# Editing a minibinder against a bacterial lipocalin-like protein

The target was a bacterial lipocalin-like domain-containing protein.

Target sequence: MKHYALILVTFLVFSCSADPKTYIEHINGYWEIEEVTLHNGEKKAYNYNDTIDYFEINDSLNGFRKKLKPNFSGTFETSKDVENIKLVLENDSLNIYYTTPFSKWKETVLLATKEQLKIVNQNKHVYLYKRYQPLDLD

Starting binder sequence: DAFLEFLYFVLELAKNGEISIDVFKEILEEILDNPELKVDKEKIKKFLKKAPKKSISQLVLVLKRIIDFYKEYLEAQEENDQ

In silico complex, binder last:
């Protein structure tokens, strides 16, 4: 009976997609843009960034995103510009709803792990981030 | 000053993506061997060896600190030579 060996091998090759609920655990913290893929498939790589993104989300899935400028002391220069955000699980997707005094928009989390964050906007631009660890000279 | 010009050259290579992270780390370690640099070399060397996922952006911050310190050193030497 060789059927069970074939079934076992097939099962090992079949990998499940991550559950969007698991992304919530990883969004918080500091993120540096690595690459943007435009809707036409064109890619723009970012080897050096003056600023990073910071997400802070509470247990009610409300919080904010802001841009930070790191310095060598391990602190950040920041503006008062803050984007209020709410995370919503809907239709098997994790969506980020942004609100400022001037606008509202939505993005969707495609992936969030300990090391990577991938987000798509409504124009189909895909933003790939890598985890940023604040400079620690102590 | 030839050393300062070298530091700016490395900075531009890094910003333009023309240097790998491993080569950049090696160059920074050689720069830190200059005895006239009065930075905390031990803390910087420790940072360079910590976690293999340092970004080019973080190494650029370190180099900018070194450049600023070296410029202050040069300014101090000019005042003493007056």
């Amino acid at each position: 009976m060789k059927h069970y060996a074939l079934i076992l091998v097939t099962f090992l090759v079949f990998s499940c997609s991550a559950d969007p609920k698991t992304y919530i655990e990883h969004i918080n913290g500091y993120w540096e843009i690595e690459e943007v893929t435009l809707h036409n498939g064109e890619k723009k790589a970012y080897n050096y960034n003056d600023t990073i993104d910071y997400f802070e989300i509470n247990d009610s899935l409300n919080g904010f995103r802001k841009k930070l400028k790191p310095n060598f002391s391990g602190t950040f220069e920041t503006s008062k510009d803050v984007e209020n955000i709410k995370l919503v699980l809907e239709n098997d997707s994790l969506n980020i709803y942004y609100t400022t005094p001037f606008s509202k928009w939505k993005e969707t989390v495609l992936l969030a792990t300990k090391e990577q964050l991938k987000i798509v906007n409504q124009n189909k631009h895909v933003y790939l981030y890598k985890r940023y660890q604040p400079l620690d000279l102590d | 000053d030839a050393f300062l010009e070298f530091l700016y050259f490395v900075l531009e290579l890094a910003k333009n993506g023309e240097i790998s992270i491993d080569v950049f780390k090696e160059i920074l370690e050689e720069i830190l061997d200059n005895p006239e640099l009065k930075v905390d070399k031990e803390k910087i060397k420790k940072f360079l060896k910590k976690a293999p996922k340092k970004s080019i952006s973080q190494l650029v911050l370190v180099l900018k600190r070194i450049i600023d310190f070296y410029k202050e050193y040069l300014e101090a030497q000019e005042e003493n030579d007056q």

All structures and binding outcomes described here were predicted by computation, not measured.

(1) The K15→I + K46→R mutant of the binder was predicted to keep roughly the same affinity. In helix 1, isoleucine lay against target Y48 as lysine had, plausibly because both offer hydrocarbon to an aromatic ring. Binder position 46, in helix 3, made no lasting target contact with either side chain, while nearby K43 gained one with target D138. The starting design remained the baseline.

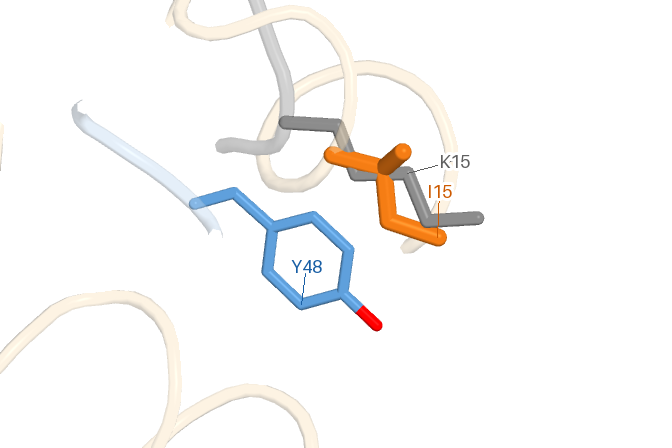
K15→I beside target Y48, with the old side chain in gray, the new one in orange and the target in blue. Dashes in these pictures mark polar contacts in a single prediction; some don't hold up in repeat predictions, and the text doesn't count them.

(2) Mutant S57→D + V60→I gave a predicted loss of affinity. In binder helix 4, S57 had hydrogen-bonded to target E32 and the backbone of target N49, while V60 rested on target Y48. The mutant could not be placed reliably on the target and was dropped. Repulsion between aspartate and E32 was a possible cause, although the bulkier isoleucine may have contributed.

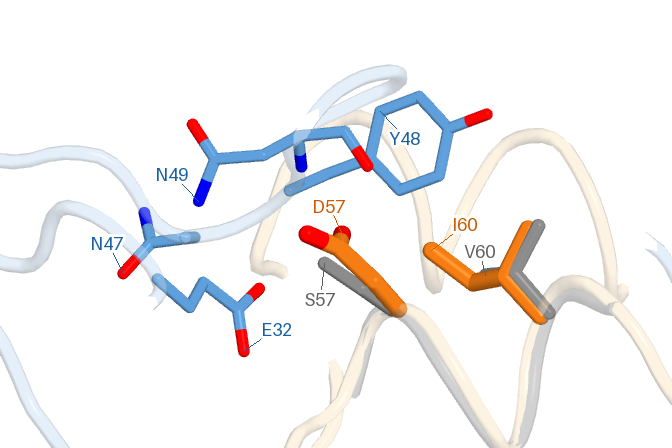
S57→D + V60→I laid onto the baseline pose, with target E32, N47, Y48 and N49.

(3) Following K15→I + F47→Y, the complex showed improved predicted binding. The helix 3 tyrosine retained phenylalanine's contacts with target L135 and L137, binder I15 lay against target Y48, and binder Q58 gained a contact with target L135. Since K15→I had appeared in mutant 1 without benefit, the tyrosine was the likelier contributor, though its hydroxyl showed no hydrogen bond to the target. Both edits entered the baseline.

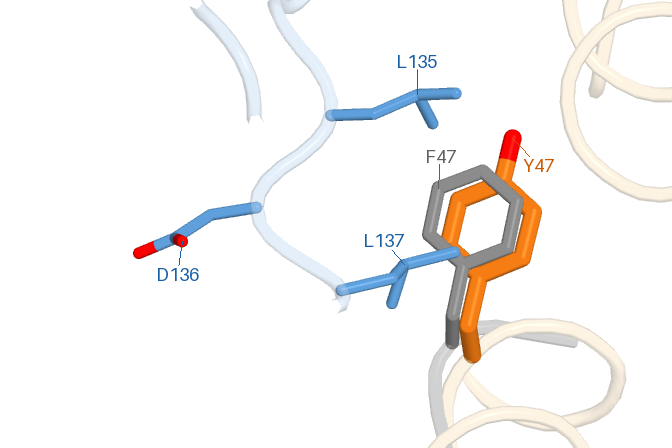
F47→Y beside target L135, D136 and L137.

(4) The A14→N + V62→W mutant was predicted to lose much of its affinity. Binder A14, in helix 1, had only grazed target Y48, and V62, in helix 4, had sat against target F72. No dependable binding arrangement emerged, and the baseline stood. Both edits enlarged small side chains, so crowding at the interface or within the binder was possible.

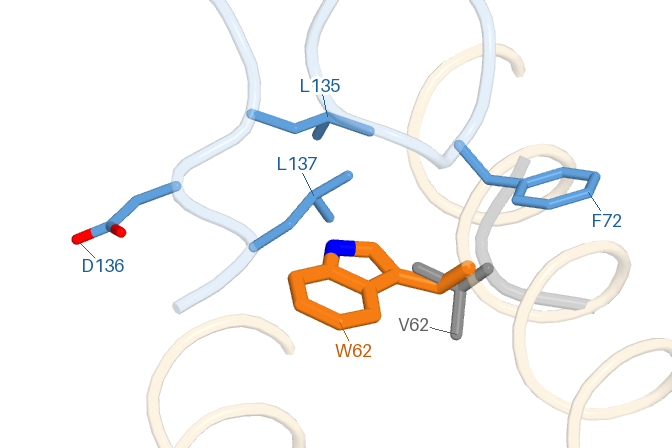
V62→W with target F72, L135, D136 and L137.

(5) Mutant I15→L + R65→Y led to lower predicted affinity. Binder I15 had contacted target Y48, while R65, in helix 4, had lain against target F72 and formed a salt bridge with target D138. Tyrosine could not supply that charge, and leucine changed the branching beside Y48. With the mutant's placement uncertain, either explanation remained an inference, and neither edit was kept.

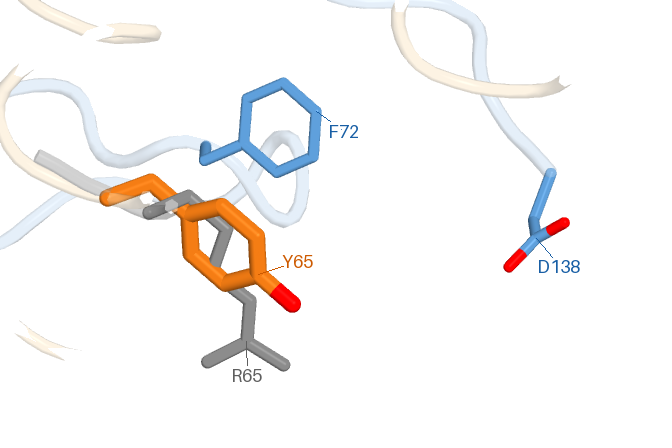
R65→Y with target F72 and D138.

(6) Following Q58→M + V60→R, the complex showed severely impaired predicted binding. In helix 4, binder Q58 had touched target Y132 and L135 and hydrogen-bonded to the backbone of target Q133. Methionine lacked the amide for that bond, and arginine put a long, charged chain where valine had met target Y48. Either could have mattered, but no trustworthy pose was obtained. The baseline stood.

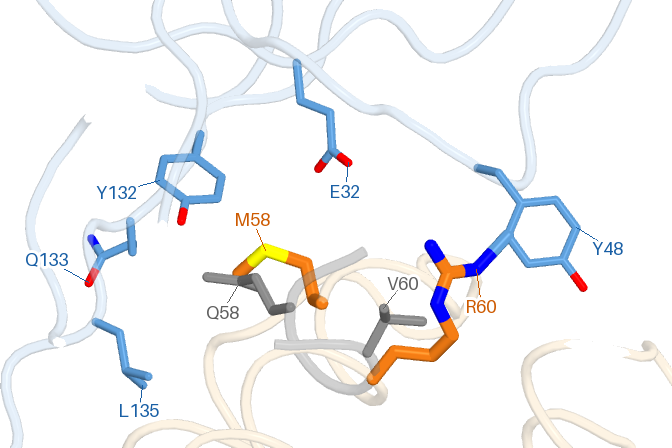
Q58→M + V60→R with target E32, Y48, Y132, Q133 and L135.

(7) The S55→M + V60→E mutant lost a great deal of predicted affinity. Binder S55, in the loop before helix 4, had hydrogen-bonded to target E32, a role methionine could not fill. Glutamate replaced the nonpolar valine on target Y48 and may have been costly to bury. The mutant had no well-defined position on the target and was set aside.

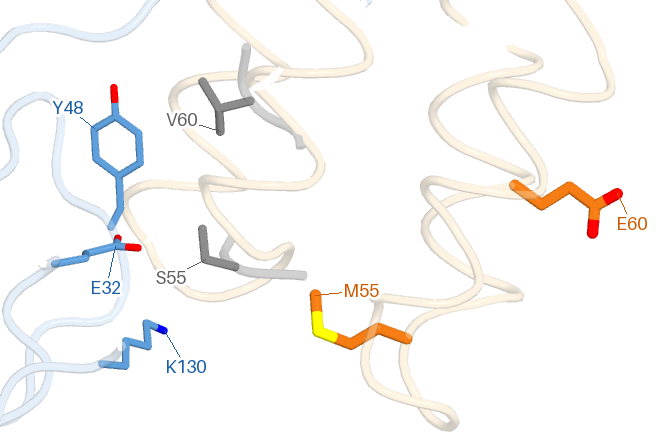
S55→M + V60→E laid onto the baseline pose, with target E32, Y48 and K130.

(8) Mutant Q58→E + R65→K gave a large predicted loss of affinity. Although both edits looked conservative, the complex could not be modelled with confidence. Glutamate lacks glutamine's hydrogen-bond donor, which may have cost the link to the backbone of target Q133. Lysine kept the charge that had paired with target D138, but lacked the flat guanidinium group that might suit target F72. Neither was retained.

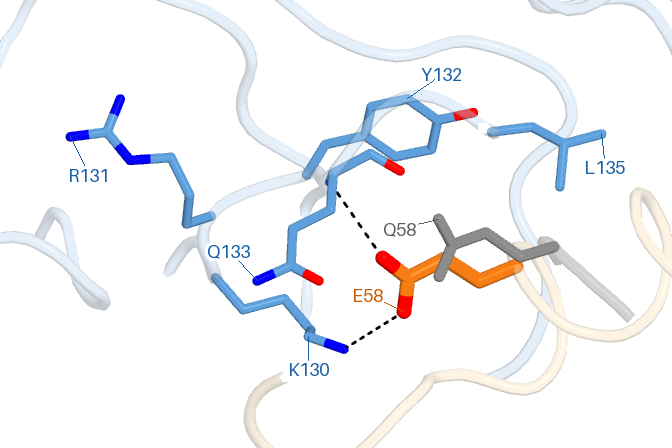
Q58→E with target K130, R131, Y132, Q133 and L135.

(9) Following I15→E + L61→N, the complex showed stronger predicted binding. Binder E15 stayed against target Y48 and added a hydrogen bond to it. In helix 4, L61 had pressed on target P70, N71 and L135, which asparagine only brushed. The binder shifted: its L11 reached target F72, its I44 reached target L137, and its Y47 left L137 and hydrogen-bonded to the backbone of target Q133. Binder Q58 and V62 lost contact with target L135 and F72, respectively. The gain may have reflected this reseating, and both edits joined the baseline.

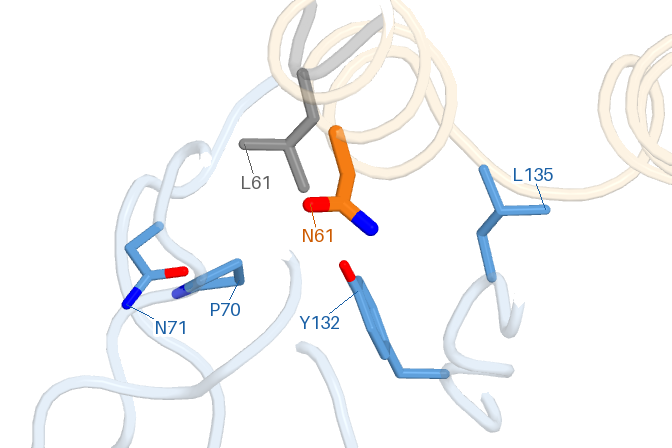
L61→N with target P70, N71, Y132 and L135.

(10) The S57→T + Q58→T mutant was predicted to lose affinity. Binder T57 preserved serine's hydrogen bonds to target E32 and N49, but the shorter T58 scarcely reached target Y132 and lost the bond to the target Q133 backbone. Among other changes, binder K54 also released Q133, while binder K43 gained bonds to the backbone of target L137 and D138. Lost reach at position 58 was a reasonable, unproven explanation. The baseline stood.

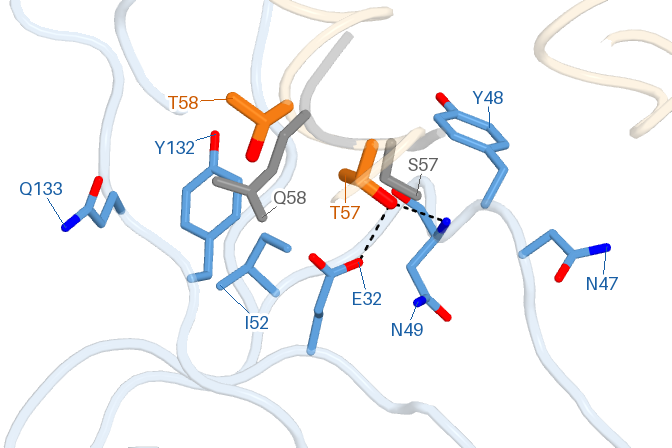
S57→T + Q58→T with target residues including E32, Y48, N49, Y132 and Q133.

(11) Mutant E15→I + K64→Q gave a predicted gain in affinity. Isoleucine gave up the hydrogen bond to target Y48 but still lay against it, and glutamine, in helix 4, kept lysine's contact with target F72. Binder N61 now hydrogen-bonded to the backbone of target N71. That bond, or the removal of charges beside aromatic rings, may have helped. The edits were carried forward together.

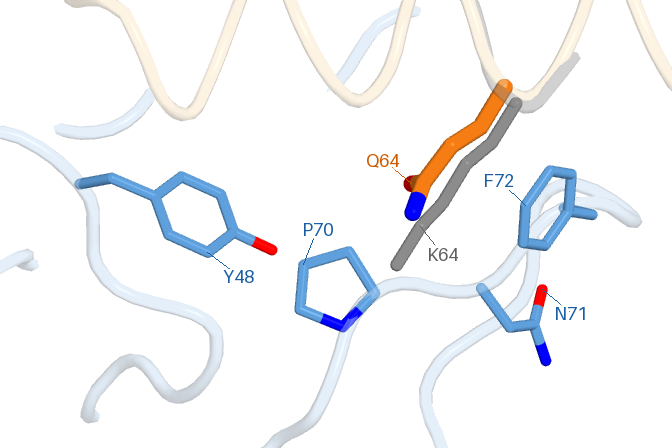
K64→Q with target Y48, P70, N71 and F72.

(12) Following K54→Q + F69→M, the complex showed much weaker predicted binding. Binder loop residue K54 had only skimmed target K130 and Q133, whereas F69, in helix 4, had leaned on target L137. Losing a rigid ring or a positive charge might have mattered, but the mutant had no reliable pose to distinguish the two. It was discarded.

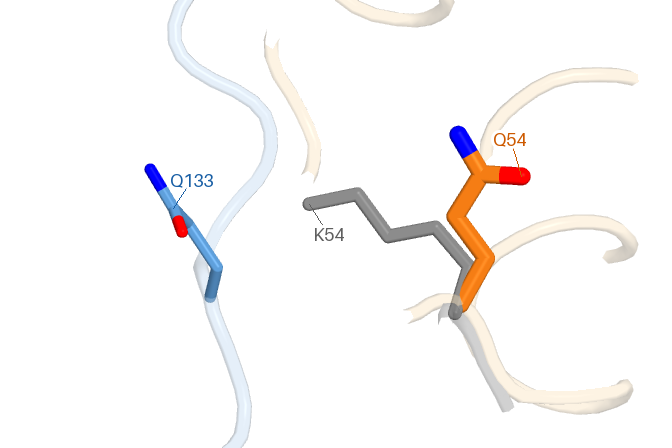
K54→Q beside target Q133.

(13) The Y47→A + N61→D mutant suffered a steep fall in predicted affinity. Alanine removed both the ring that had covered target Q133 and L135 and the hydroxyl that had bonded to the Q133 backbone. Aspartate, unlike asparagine, could not donate a side-chain hydrogen bond to the backbone of target N71. Either loss could explain why no convincing complex formed in the model. The baseline stood.

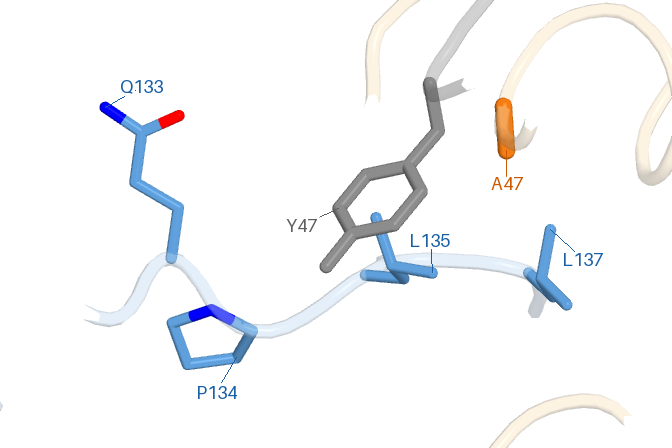
Y47→A with target Q133, P134, L135 and L137.

(14) Mutant N61→W + Q64→F produced a large drop in predicted affinity. Tryptophan traded the bond to the target N71 backbone for contact with target I52, P70 and Y132. Phenylalanine kept target F72 and spread onto target P70 and N71. New hydrogen bonds appeared elsewhere, but binder I56 left target Y48 and binder R65 left target L135. Added aromatic surface apparently did not compensate for the polar fit it displaced, and neither edit was kept.

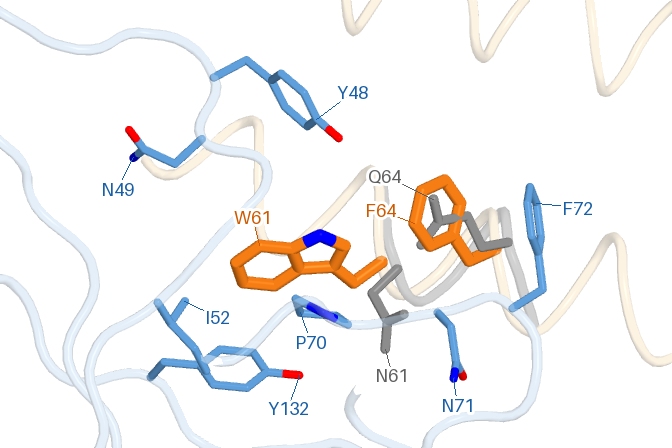
N61→W + Q64→F with target residues including I52, P70, N71, F72 and Y132.

(15) Following K53→N + N61→L, the complex showed greatly impaired predicted binding. Binder loop position 53 lost its backbone hydrogen bond to target K130. Leucine regained its old contacts with target P70, N71 and L135 at the expense of the N71 bond, and the interactions that binder L11, I44 and Y47 had acquired in mutant 9 disappeared. This reversal suggested that N61 supported the shifted pose, although K53→N may have shared in the loss. The baseline stood.

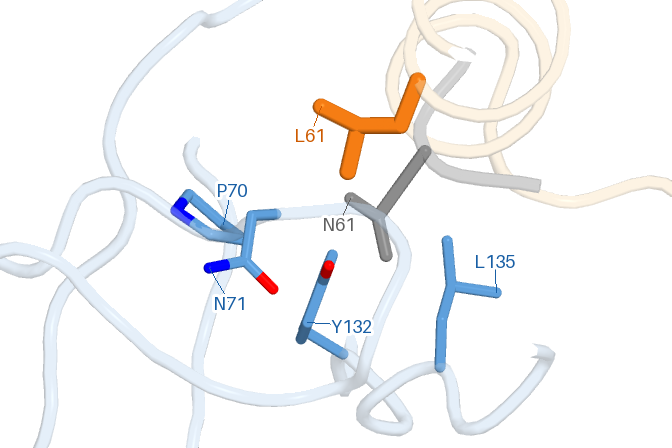
N61→L with target P70, N71, Y132 and L135.

(16) The A51→N + D68→S mutant was predicted to gain affinity. Binder loop position 51 went from no lasting contact to a glancing one with target Q133, and serine, in helix 4, lay against target F72 as aspartate had. Binder S57 lost contact with target Y48, and binder R65 lost a bond to the F72 backbone. The contacts did not explain the gain, though removing a charge beside F72 may have helped. Both edits entered the baseline.

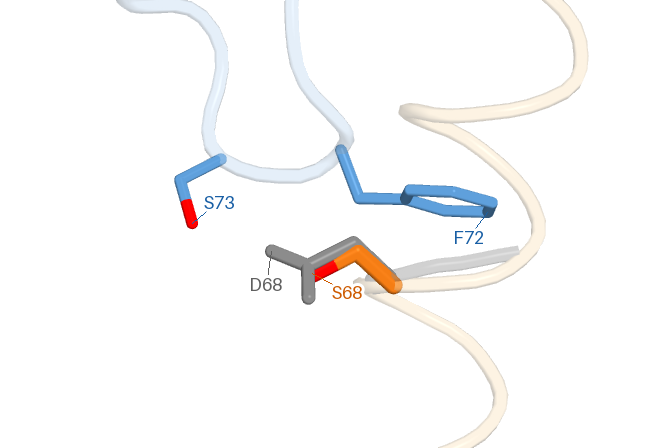
D68→S beside target F72 and S73.

(17) Mutant P52→K + Q58→T gave a large predicted loss of affinity. The binder's loop proline had rested on target E115, but lysine found no stable partner despite its complementary charge. As in mutant 10, T58 lost the bond to the target Q133 backbone and hardly met target Y132, and binder K54 let go of Q133. The repetition suggested that threonine was too short, while replacing proline may also have loosened the loop. Neither edit was retained.

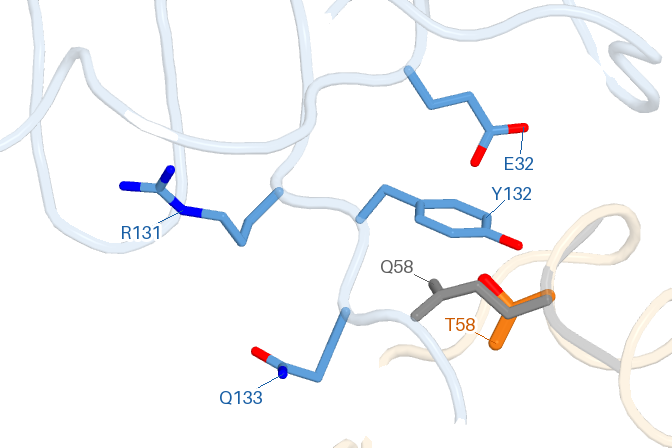
Q58→T with target E32, R131, Y132 and Q133.

(18) Following K54→R + R65→Y, the complex showed far poorer predicted binding. Binder R54 did not reproduce lysine's hydrogen bond to target Q133. Binder Y65 kept contact with target L135 and L137 but lost target S73 and G74. Binder Y47, P52 and I56 also withdrew from target P134, E115 and N47, respectively, suggesting a disturbance beyond the edited sites. The baseline stood.

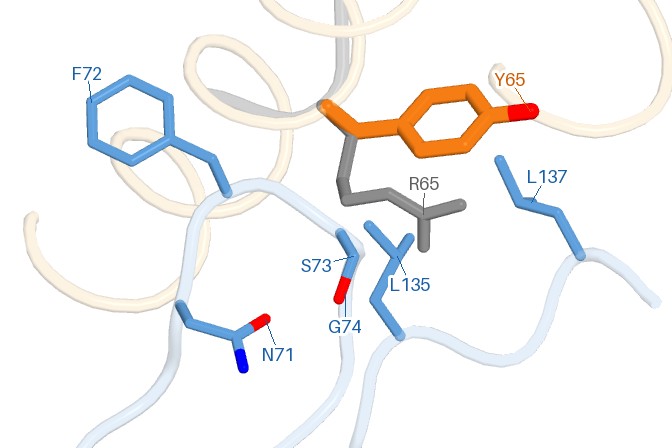
R65→Y with target N71, F72, S73, G74, L135 and L137.

The best design overall was mutant 16, which was predicted to bind far better than the start and had a confidently modelled interface. It carried K15→I + F47→Y + A51→N + L61→N + K64→Q + D68→S.

Final binder sequence: DAFLEFLYFVLELAINGEISIDVFKEILEEILDNPELKVDKEKIKKYLKKNPKKSISQLVNVLQRIISFYKEYLEAQEENDQ

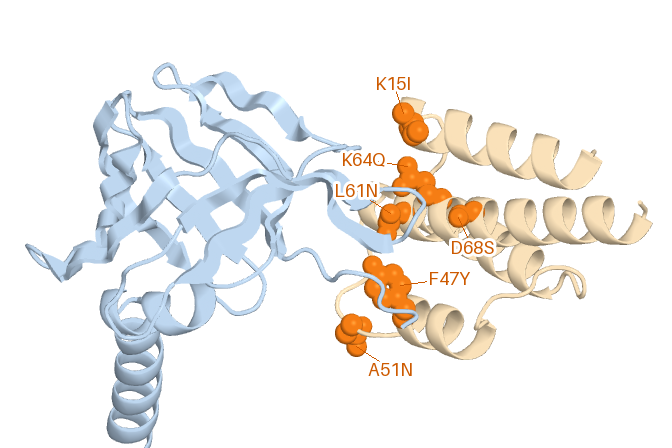
The final complex, with the target in pale blue, the binder in pale orange and side chains that differ from the start as orange spheres.

Because edits came in pairs, preferences at single positions remained inferences. Taken together, the predictions favored precisely sized hydrogen-bonding groups in and just before binder helix 4: hydroxyls at S55 and S57 for target E32, a long neutral amide at Q58 for the backbone of target Q133, and a shorter one at N61 for the backbone of target N71.

Around this polar center, they favored aliphatic binder residues I15, I56 and V60 against target Y48, although position 15 also accepted lysine and glutamate. Target F72 was best served by uncharged neighbors, namely binder L11, Q64, I67 and S68. The target's tail, from Q133 to L137, suited a ring with a hydroxyl at binder Y47, nonpolar support from binder I44 and F69, and the long side chains of binder K43, K54 and R65.

The predictions disfavored mutants with acidic residues at binder positions 57, 58 or 61, a charge at 60, tryptophan at 61 or 62, or a return to leucine at 61. Every mutant that replaced binder K54, Q58, V60 or R65 also fared worse, even when the substitution looked conservative. Preserving the hydrogen bonds to the target's backbone was generally favored over adding hydrophobic bulk.